# A Minibinder for an XRE Family Transcriptional Regulator

A phenylalanine on one of the target's helices marks this site, which mixes hydrophobic side chains with polar loops. The target is a bacterial transcriptional regulator of the XRE family, and the binder is a 78-residue design with three helices. All structures and outcomes here are computed predictions, and none has been measured in an experiment.

Target sequence: MDNKKKLGLKIKELRKRKGLTQEQLAELIDMEQNSISVIESGRNFPTLGTLEKIAQILEVNLSDFFNYDYIDDIETIKASTKDIIRKMDDNQIRQLFKYVKSI

Starting binder: SDDDDDDDSEFAILQISFLNDLGEEGLSEEEQAKYLNILKMFLEYLQNAGDTISKEEKIEAAKYFLEYLKSEVKKANQ

Computed backbone of the complex, before any changes:
């Protein structure tokens, strides 16, 4: 499932949880109902400004739109981090190390 | 393409910085993974959005969203 589809499904989920129809949400954020339908079906990405308006009306955090059920476990994240660090040049490593040591 | 290093490097630094911040907040490993995945998905949204925003605007939006997530983490931890 591509990212437009994932985001569209999350918006639909949160809208339904608030008990709003597409028409009601569109009216509240001053958009055409068809624009909401296109966003929820995953045909278009909403702009960040549109996401912020939707979050306000649905009374959710902007981050809730990106909180999907699938989550990489911590071991997968550690492996990816090791690969990223291995690719860093000396200046990038120094900046990261200074940051980490401040804890 | 050959220009992926510039954007990917800045986003990678933001992700690593955020992982460190999450550890300092005392979150469980599951909570850390959750917030880091939220950041990753937003960064992917920025890279794949049909918006006509520049590379520099994408980086600024990523930094803004990161600060927003840090604020959410602090609220949840209070």
């Amino acid at each position: 499932m591509d990212n437009k589809k994932k985001l569209g499904l999350k918006i639909k989920e949160l809208r339904k949880r608030k008990g709003l129809t597409q028409e009601q949400l569109a009216e509240l954020i001053d958009m055409e109902q068809n624009s909401i339908s296109v966003i929820e079906s995953g045909r278009n990405f909403p702009t960040l400004g549109t996401l912020e308006k939707i979050a306000q009306i649905l009374e959710v955090n902007l981050s809730d739109f990106f909180n999907y059920d699938y989550i990489d476990d911590i071991e997968t994240i550690k492996a990816s981090t090791k690969d990223i660090i291995r690719k860093m040049d000396d200046n990038q490593i120094r900046q990261l190390f200074k940051y980490v040591k401040s804890i | 393409s050959d220009d992926d290093d510039d954007d990917d490097s800045e986003f990678a630094i933001l992700q690593i910085s955020f992982l460190n911040d999450l550890g300092e907040e005392g979150l469980s490993e599951e909570e850390q993974a959750k917030y880091l995945n939220i950041l990753k998905m937003f960064l992917e949204y920025l890279q794949n959005a049909g918006d006509t925003i520049s590379k520099e605007e994408k980086i600024e939006a990523a930094k803004y969203f990161l600060e927003y997530l840090k604020s959410e983490v602090k609220k949840a931890n209070q």

Each mutant is made from, and compared with, the best design so far, called the parent sequence. Substitutions are always in the binder.

## Helix 2 and its surroundings

Q: Binder Ile38 rests against target Ser63, Phe66 and Asn67. What does valine in place of Ile38 do?

A: It is predicted to be harmful, and the parent sequence stays. The mutant has no reliable placement on the target. Valine is one carbon smaller, which may leave too little packing in this particular parent.

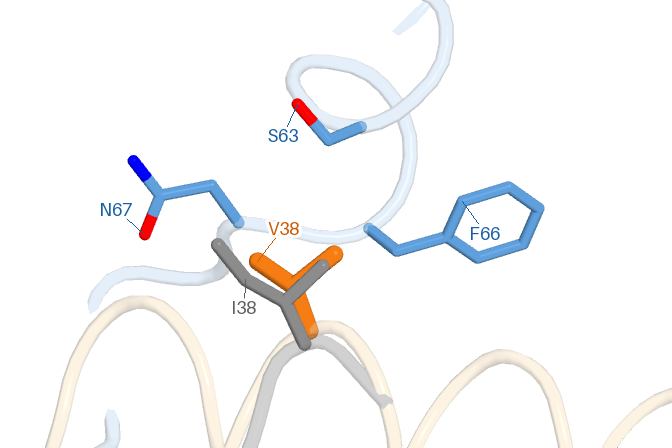
Valine (orange) in place of Ile38 (gray), overlaid on the parent's pose, with target Ser63, Phe66 and Asn67 (blue). In every panel, a dashed line is a polar contact in that particular model; the text goes by what most predictions agree on, which may be fewer bonds.

Q: Binder Tyr45 touches target Leu7, Phe45 and Phe66 and hydrogen-bonds to the backbone of target Pro46 and Leu48. How does aspartate in place of Tyr45 fare?

A: This substitution is predicted to be severely damaging and is dropped. No convincing complex forms in the prediction. Aspartate probably cannot reach the same backbone groups, and it puts a charge among hydrophobic residues.

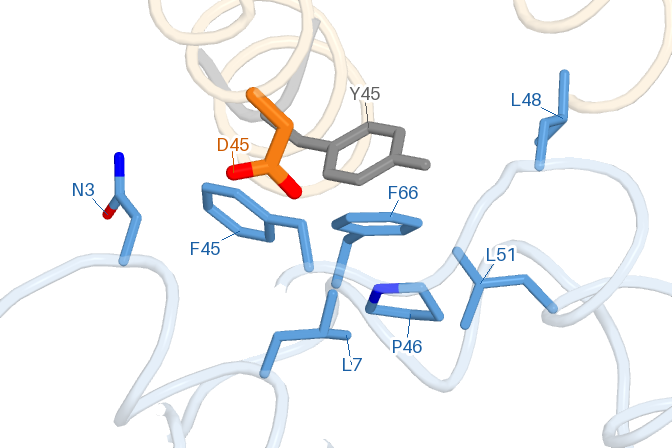
Aspartate in place of Tyr45, overlaid on the parent's pose, with target Leu7, Phe45, Pro46, Leu48 and Phe66.

Q: Binder Asn48 contacts target Phe45, and binder Glu72 contacts target Asn61. What about serine in place of Asn48 with lysine in place of Glu72?

A: The pair is predicted to be harmful and is set aside. The binder's position becomes uncertain, and either the shorter side chain or the reversed charge could be responsible.

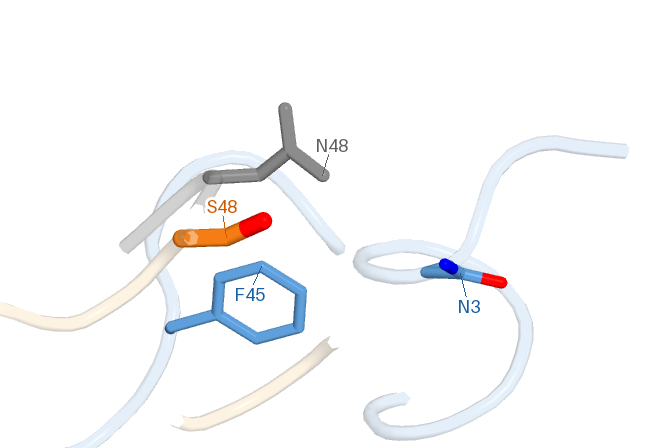
Serine in place of Asn48, with target Asn3 and Phe45.

Q: Binder Phe42 lies against target Leu48 and Phe66. What follows from leucine in place of Phe42?

A: Leucine is predicted to be very harmful, so phenylalanine stays. The mutant lacks a dependable pose, suggesting that this patch needs the ring's size and flat shape as well as its hydrophobicity.

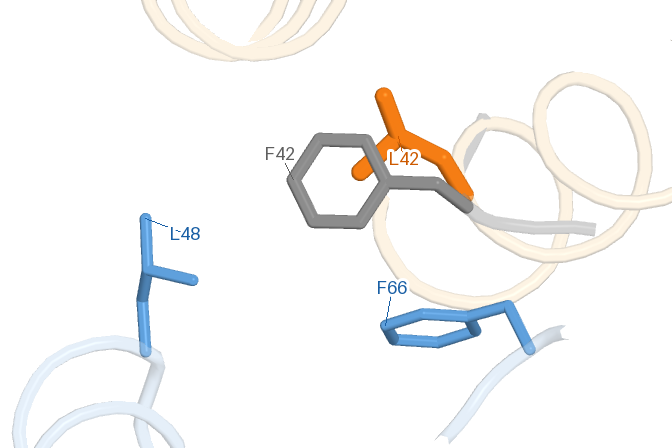
Leucine in place of Phe42, overlaid on the parent's pose, with target Leu48 and Phe66.

## The target's C-terminal helices

Q: Binder Glu29, early in helix 2, leans on target Ile74. What happens with valine in place of Glu29?

A: The change is predicted to be damaging and is discarded. No trustworthy pose emerges. Valine branches close to the backbone and may suit the helix less well than glutamate.

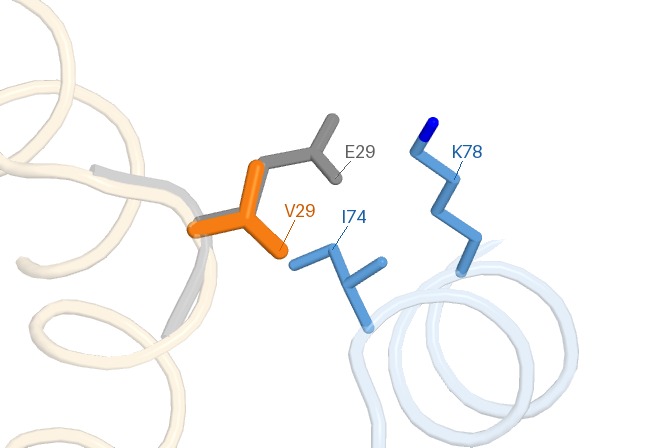
Valine in place of Glu29, overlaid on the parent's pose, with target Ile74 and Lys78.

Q: On helix 1, binder Ile16 meets target Ile84 and Leu96. How does leucine in place of Ile16 compare?

A: It is predicted to be tolerated, with no clear gain, so the parent sequence stands. Leucine touches target Thr81, Ile85 and Leu96, and this surface apparently accepts either hydrophobic shape.

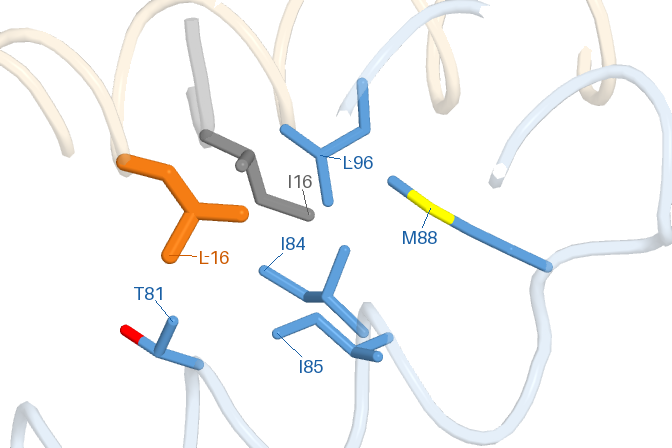
Leucine in place of Ile16, with target Thr81, Ile84, Ile85 and Leu96.

Q: Binder Leu36 sits against target Ile77, while binder Tyr64 grazes target Glu52. What comes of isoleucine in place of Leu36 with phenylalanine in place of Tyr64?

A: Together they are predicted to be highly damaging, and neither is kept. The binder cannot be placed with confidence. Altered branching or the missing hydroxyl could matter, but this mutant cannot separate them.

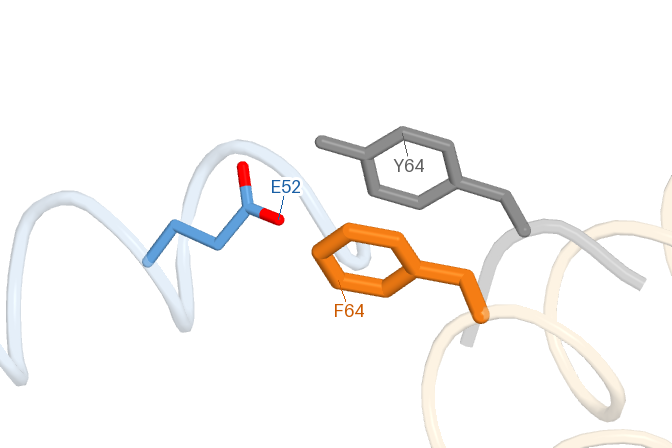
Phenylalanine in place of Tyr64, with target Glu52.

## The target's central loop and the helix before it

Q: Binder Met41, midway along helix 2, contacts target Phe66 and Tyr68. What does asparagine in place of Met41 do?

A: Asparagine is predicted to be helpful, and this mutant becomes the parent sequence. It still touches both residues and now hydrogen-bonds to their backbone, which probably explains the gain. The binder also shifts: its Asn37 gains backbone hydrogen bonds with target Tyr68 and Asp69, its Ile16 leaves target Ile84, and its Lys40 loses a salt bridge to target Asp72.

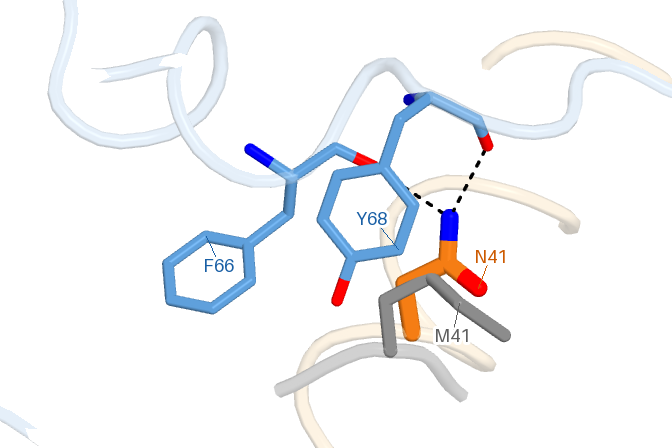
Asparagine in place of Met41, with target Phe66 and Tyr68.

Q: Besides those hydrogen bonds, binder Asn37 touches target Tyr70, and binder Ile38 still meets target Ser63, Phe66 and Asn67. What about leucine in place of Asn37 with tyrosine in place of Ile38?

A: The combination is predicted to be very harmful and is dropped. Tyrosine keeps isoleucine's partners, while leucine touches target Asp69 and Tyr70 without hydrogen bonding. Losing the bonds is a plausible cause, though tyrosine's bulk may contribute.

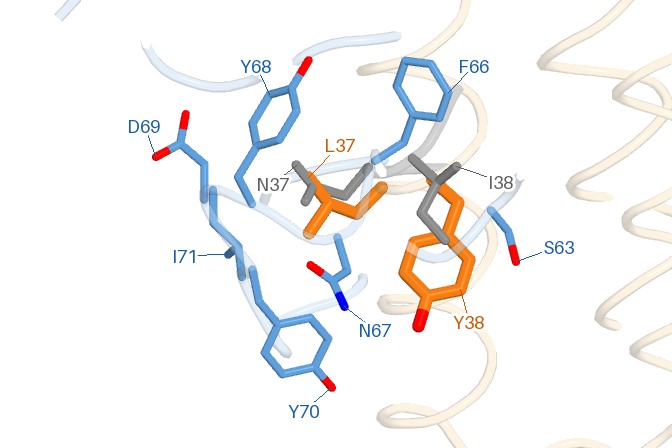
Leucine in place of Asn37 and tyrosine in place of Ile38, with target Ser63 and Phe66 through Ile71.

Q: On helix 3, binder Phe65 contacts target Leu62, Ser63 and Phe66, and binder Tyr68 touches target Leu62 and hydrogen-bonds to its backbone. How do methionine in place of Phe65 and glutamate in place of Tyr68 fare?

A: The pair is predicted to be advantageous, and both enter the parent sequence. Methionine keeps the same partners. Glutamate touches target Asn61 and hydrogen-bonds to the backbone of target Leu62 and Ser63 and to that serine's side chain. Elsewhere, binder Tyr45 gains target Leu51, and binder Tyr64 loses target Glu52. A carboxylate may suit the exposed backbone amides where this target helix begins, but neither substitution is tested alone.

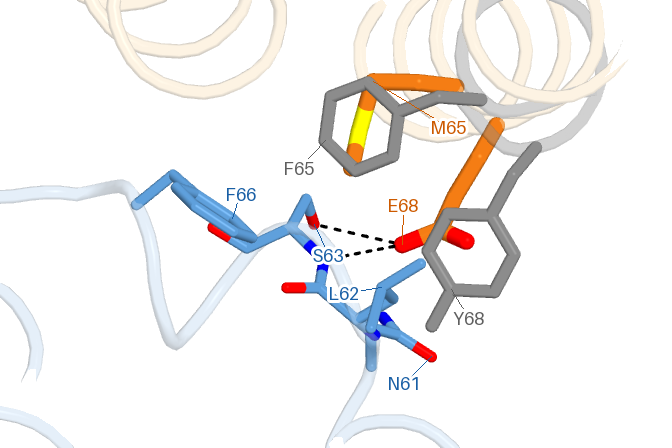
Methionine in place of Phe65 and glutamate in place of Tyr68, with target Asn61, Leu62, Ser63 and Phe66.

## Helix 1 and the rim

Q: Binder Ile13 rests on target Leu96 and Tyr99, and binder Ile38 on target Ser63, Phe66 and Asn67. What results from tyrosine in place of Ile13 with valine in place of Ile38?

A: They are predicted to be harmless, but bring no gain and are not kept. Tyrosine only skims the target around Tyr99, while valine retains isoleucine's contacts. The newer parent may accommodate valine better than the starting design does, or tyrosine may offset its cost.

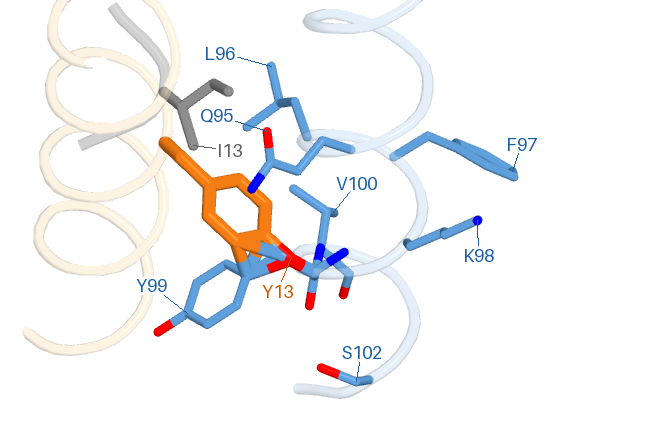
Tyrosine in place of Ile13, with target Gln95 through Val100.

Q: Binder Lys40 has no consistent target partner in this parent. What does methionine in place of Lys40 change?

A: It is predicted to be tolerated, leaving the parent sequence as it is. Methionine merely brushes target Ser80, so there seems little to lose or gain.

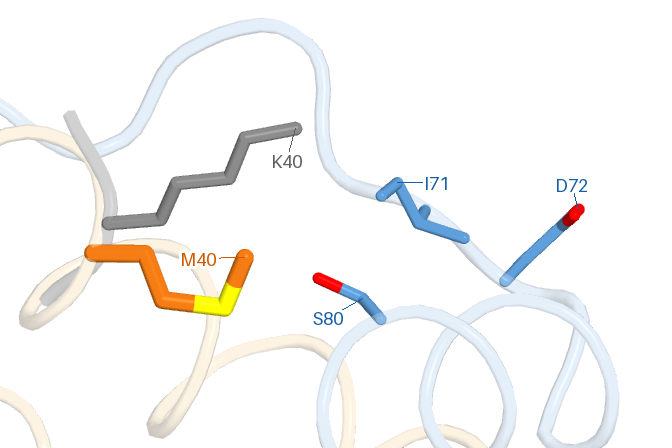
Methionine in place of Lys40, with target Ile71, Asp72 and Ser80.

Q: Binder Ser9 lightly touches target Gln92, and binder Glu44 hydrogen-bonds to target Asn3. What about alanine in place of Ser9 with aspartate in place of Glu44?

A: This pair is predicted to be harmless, and the parent sequence is retained. Alanine settles against target Gln92, while the shorter aspartate hardly reaches target Asn3. The effects may be small, or they may cancel.

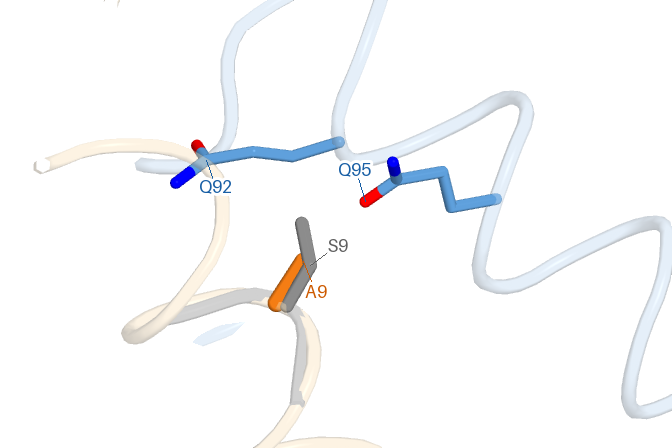
Alanine in place of Ser9, with the parent overlaid on the new pose, beside target Gln92 and Gln95.

Q: Binder Asp2, in the N-terminal loop, makes no lasting target contact. How does serine in place of Asp2 fare?

A: It is predicted to be helpful and joins the parent sequence. Serine makes no lasting contact either, so its own contacts do not explain the result. Elsewhere, binder Ala33 gains target Ile74, and binder Asn37 gains target Ile71 and trades a backbone hydrogen bond with target Tyr68 for one with target Asp72. Binder Asn41 and Glu68 lose their backbone bonds to target Tyr68 and Leu62, respectively.

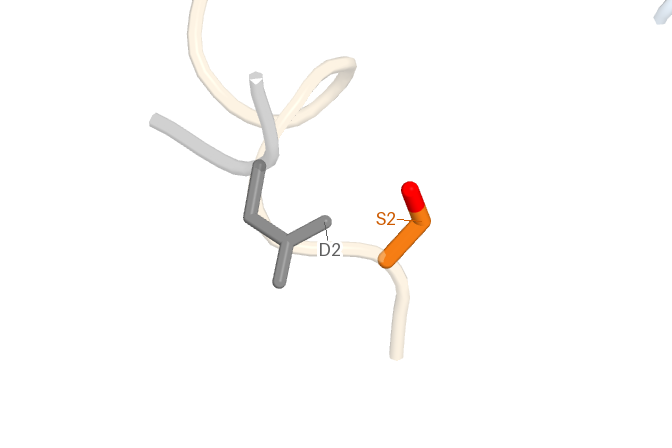
Serine in place of Asp2, with the parent overlaid on the new pose and no target residue near enough to draw.

Q: Binder Ala33 fits against target Asp73 and Ile74. What happens with lysine in place of Ala33?

A: Lysine is predicted to be damaging, so alanine remains. The new side chain touches target Tyr70 and forms a salt bridge with target Asp72, but the binder moves. Its Ile16 loses target Thr81 and Ile85, and its Leu19 loses target Thr81. The lost packing probably outweighs the new charge pair.

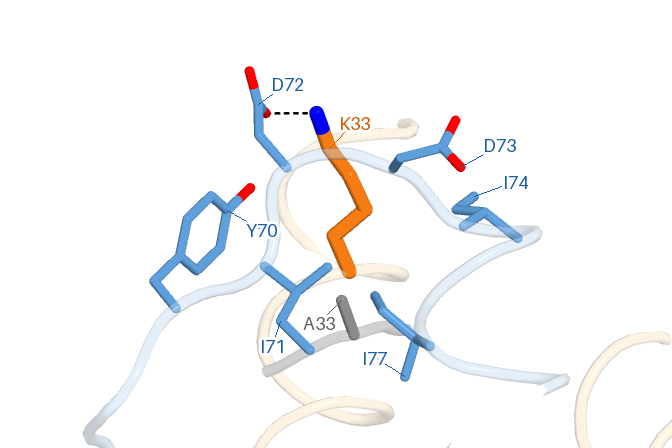
Lysine in place of Ala33, with target Tyr70, Asp72, Asp73 and Ile74.

Q: Binder Asp7 has no regular target contact, while binder Ala49 lies against target Phe45. What do leucine in place of Asp7 and leucine in place of Ala49 do?

A: They are predicted to be advantageous and are carried forward. Binder Leu7 still lacks a partner, binder Leu49 only grazes target Phe45 and Pro46, and binder Ser17 loses target Tyr99. These contacts do not account for the gain.

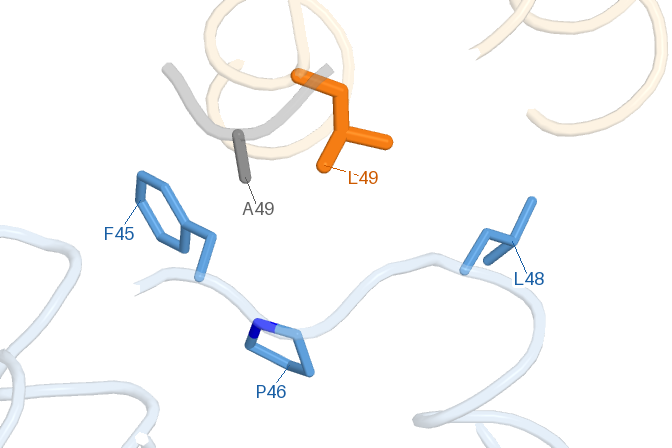
Leucine in place of Ala49, with target Phe45, Pro46 and Leu48.

## The whole interface

That mutant is the best design overall and is predicted to be far better than the start. It carries the substituted residues Ser2, Leu7, Asn41, Leu49, Met65 and Glu68, and its interface is modelled with confidence.

Final binder: SSDDDDLDSEFAILQISFLNDLGEEGLSEEEQAKYLNILKNFLEYLQNLGDTISKEEKIEAAKYMLEELKSEVKKANQ

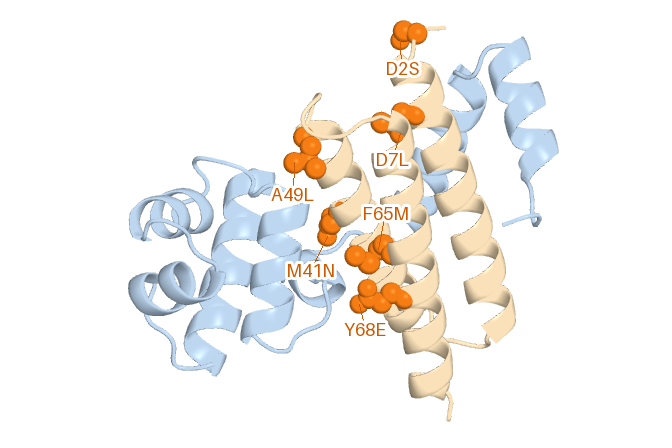
The final complex, with the target pale blue, the binder pale orange and side chains that differ from the start as orange spheres.

The predictions favor an interface built around binder helix 2. Binder Phe42 and Tyr45 set aromatic rings against target Leu48 and Phe66, with the tyrosine also bonding to the target's backbone. Asparagine is favored at binder position 41, and probably at 37, where short amides can hydrogen-bond to the backbone in and beside the target's central loop.

Around this core, the favored design keeps aliphatic side chains at binder positions 13, 16, 36 and 38, glutamate at 29 and a small residue at 33. On helix 3, Met65 and Glu68 are favored as a pair, although the glutamate's hydrogen bonds do not persist in the final model.

The predictions argue against shrinking the central aromatic residues, placing valine at binder position 29, or gaining a salt bridge at the expense of helix 1 packing. Even conservative substitutions can be costly, and their effect may depend on the rest of the sequence.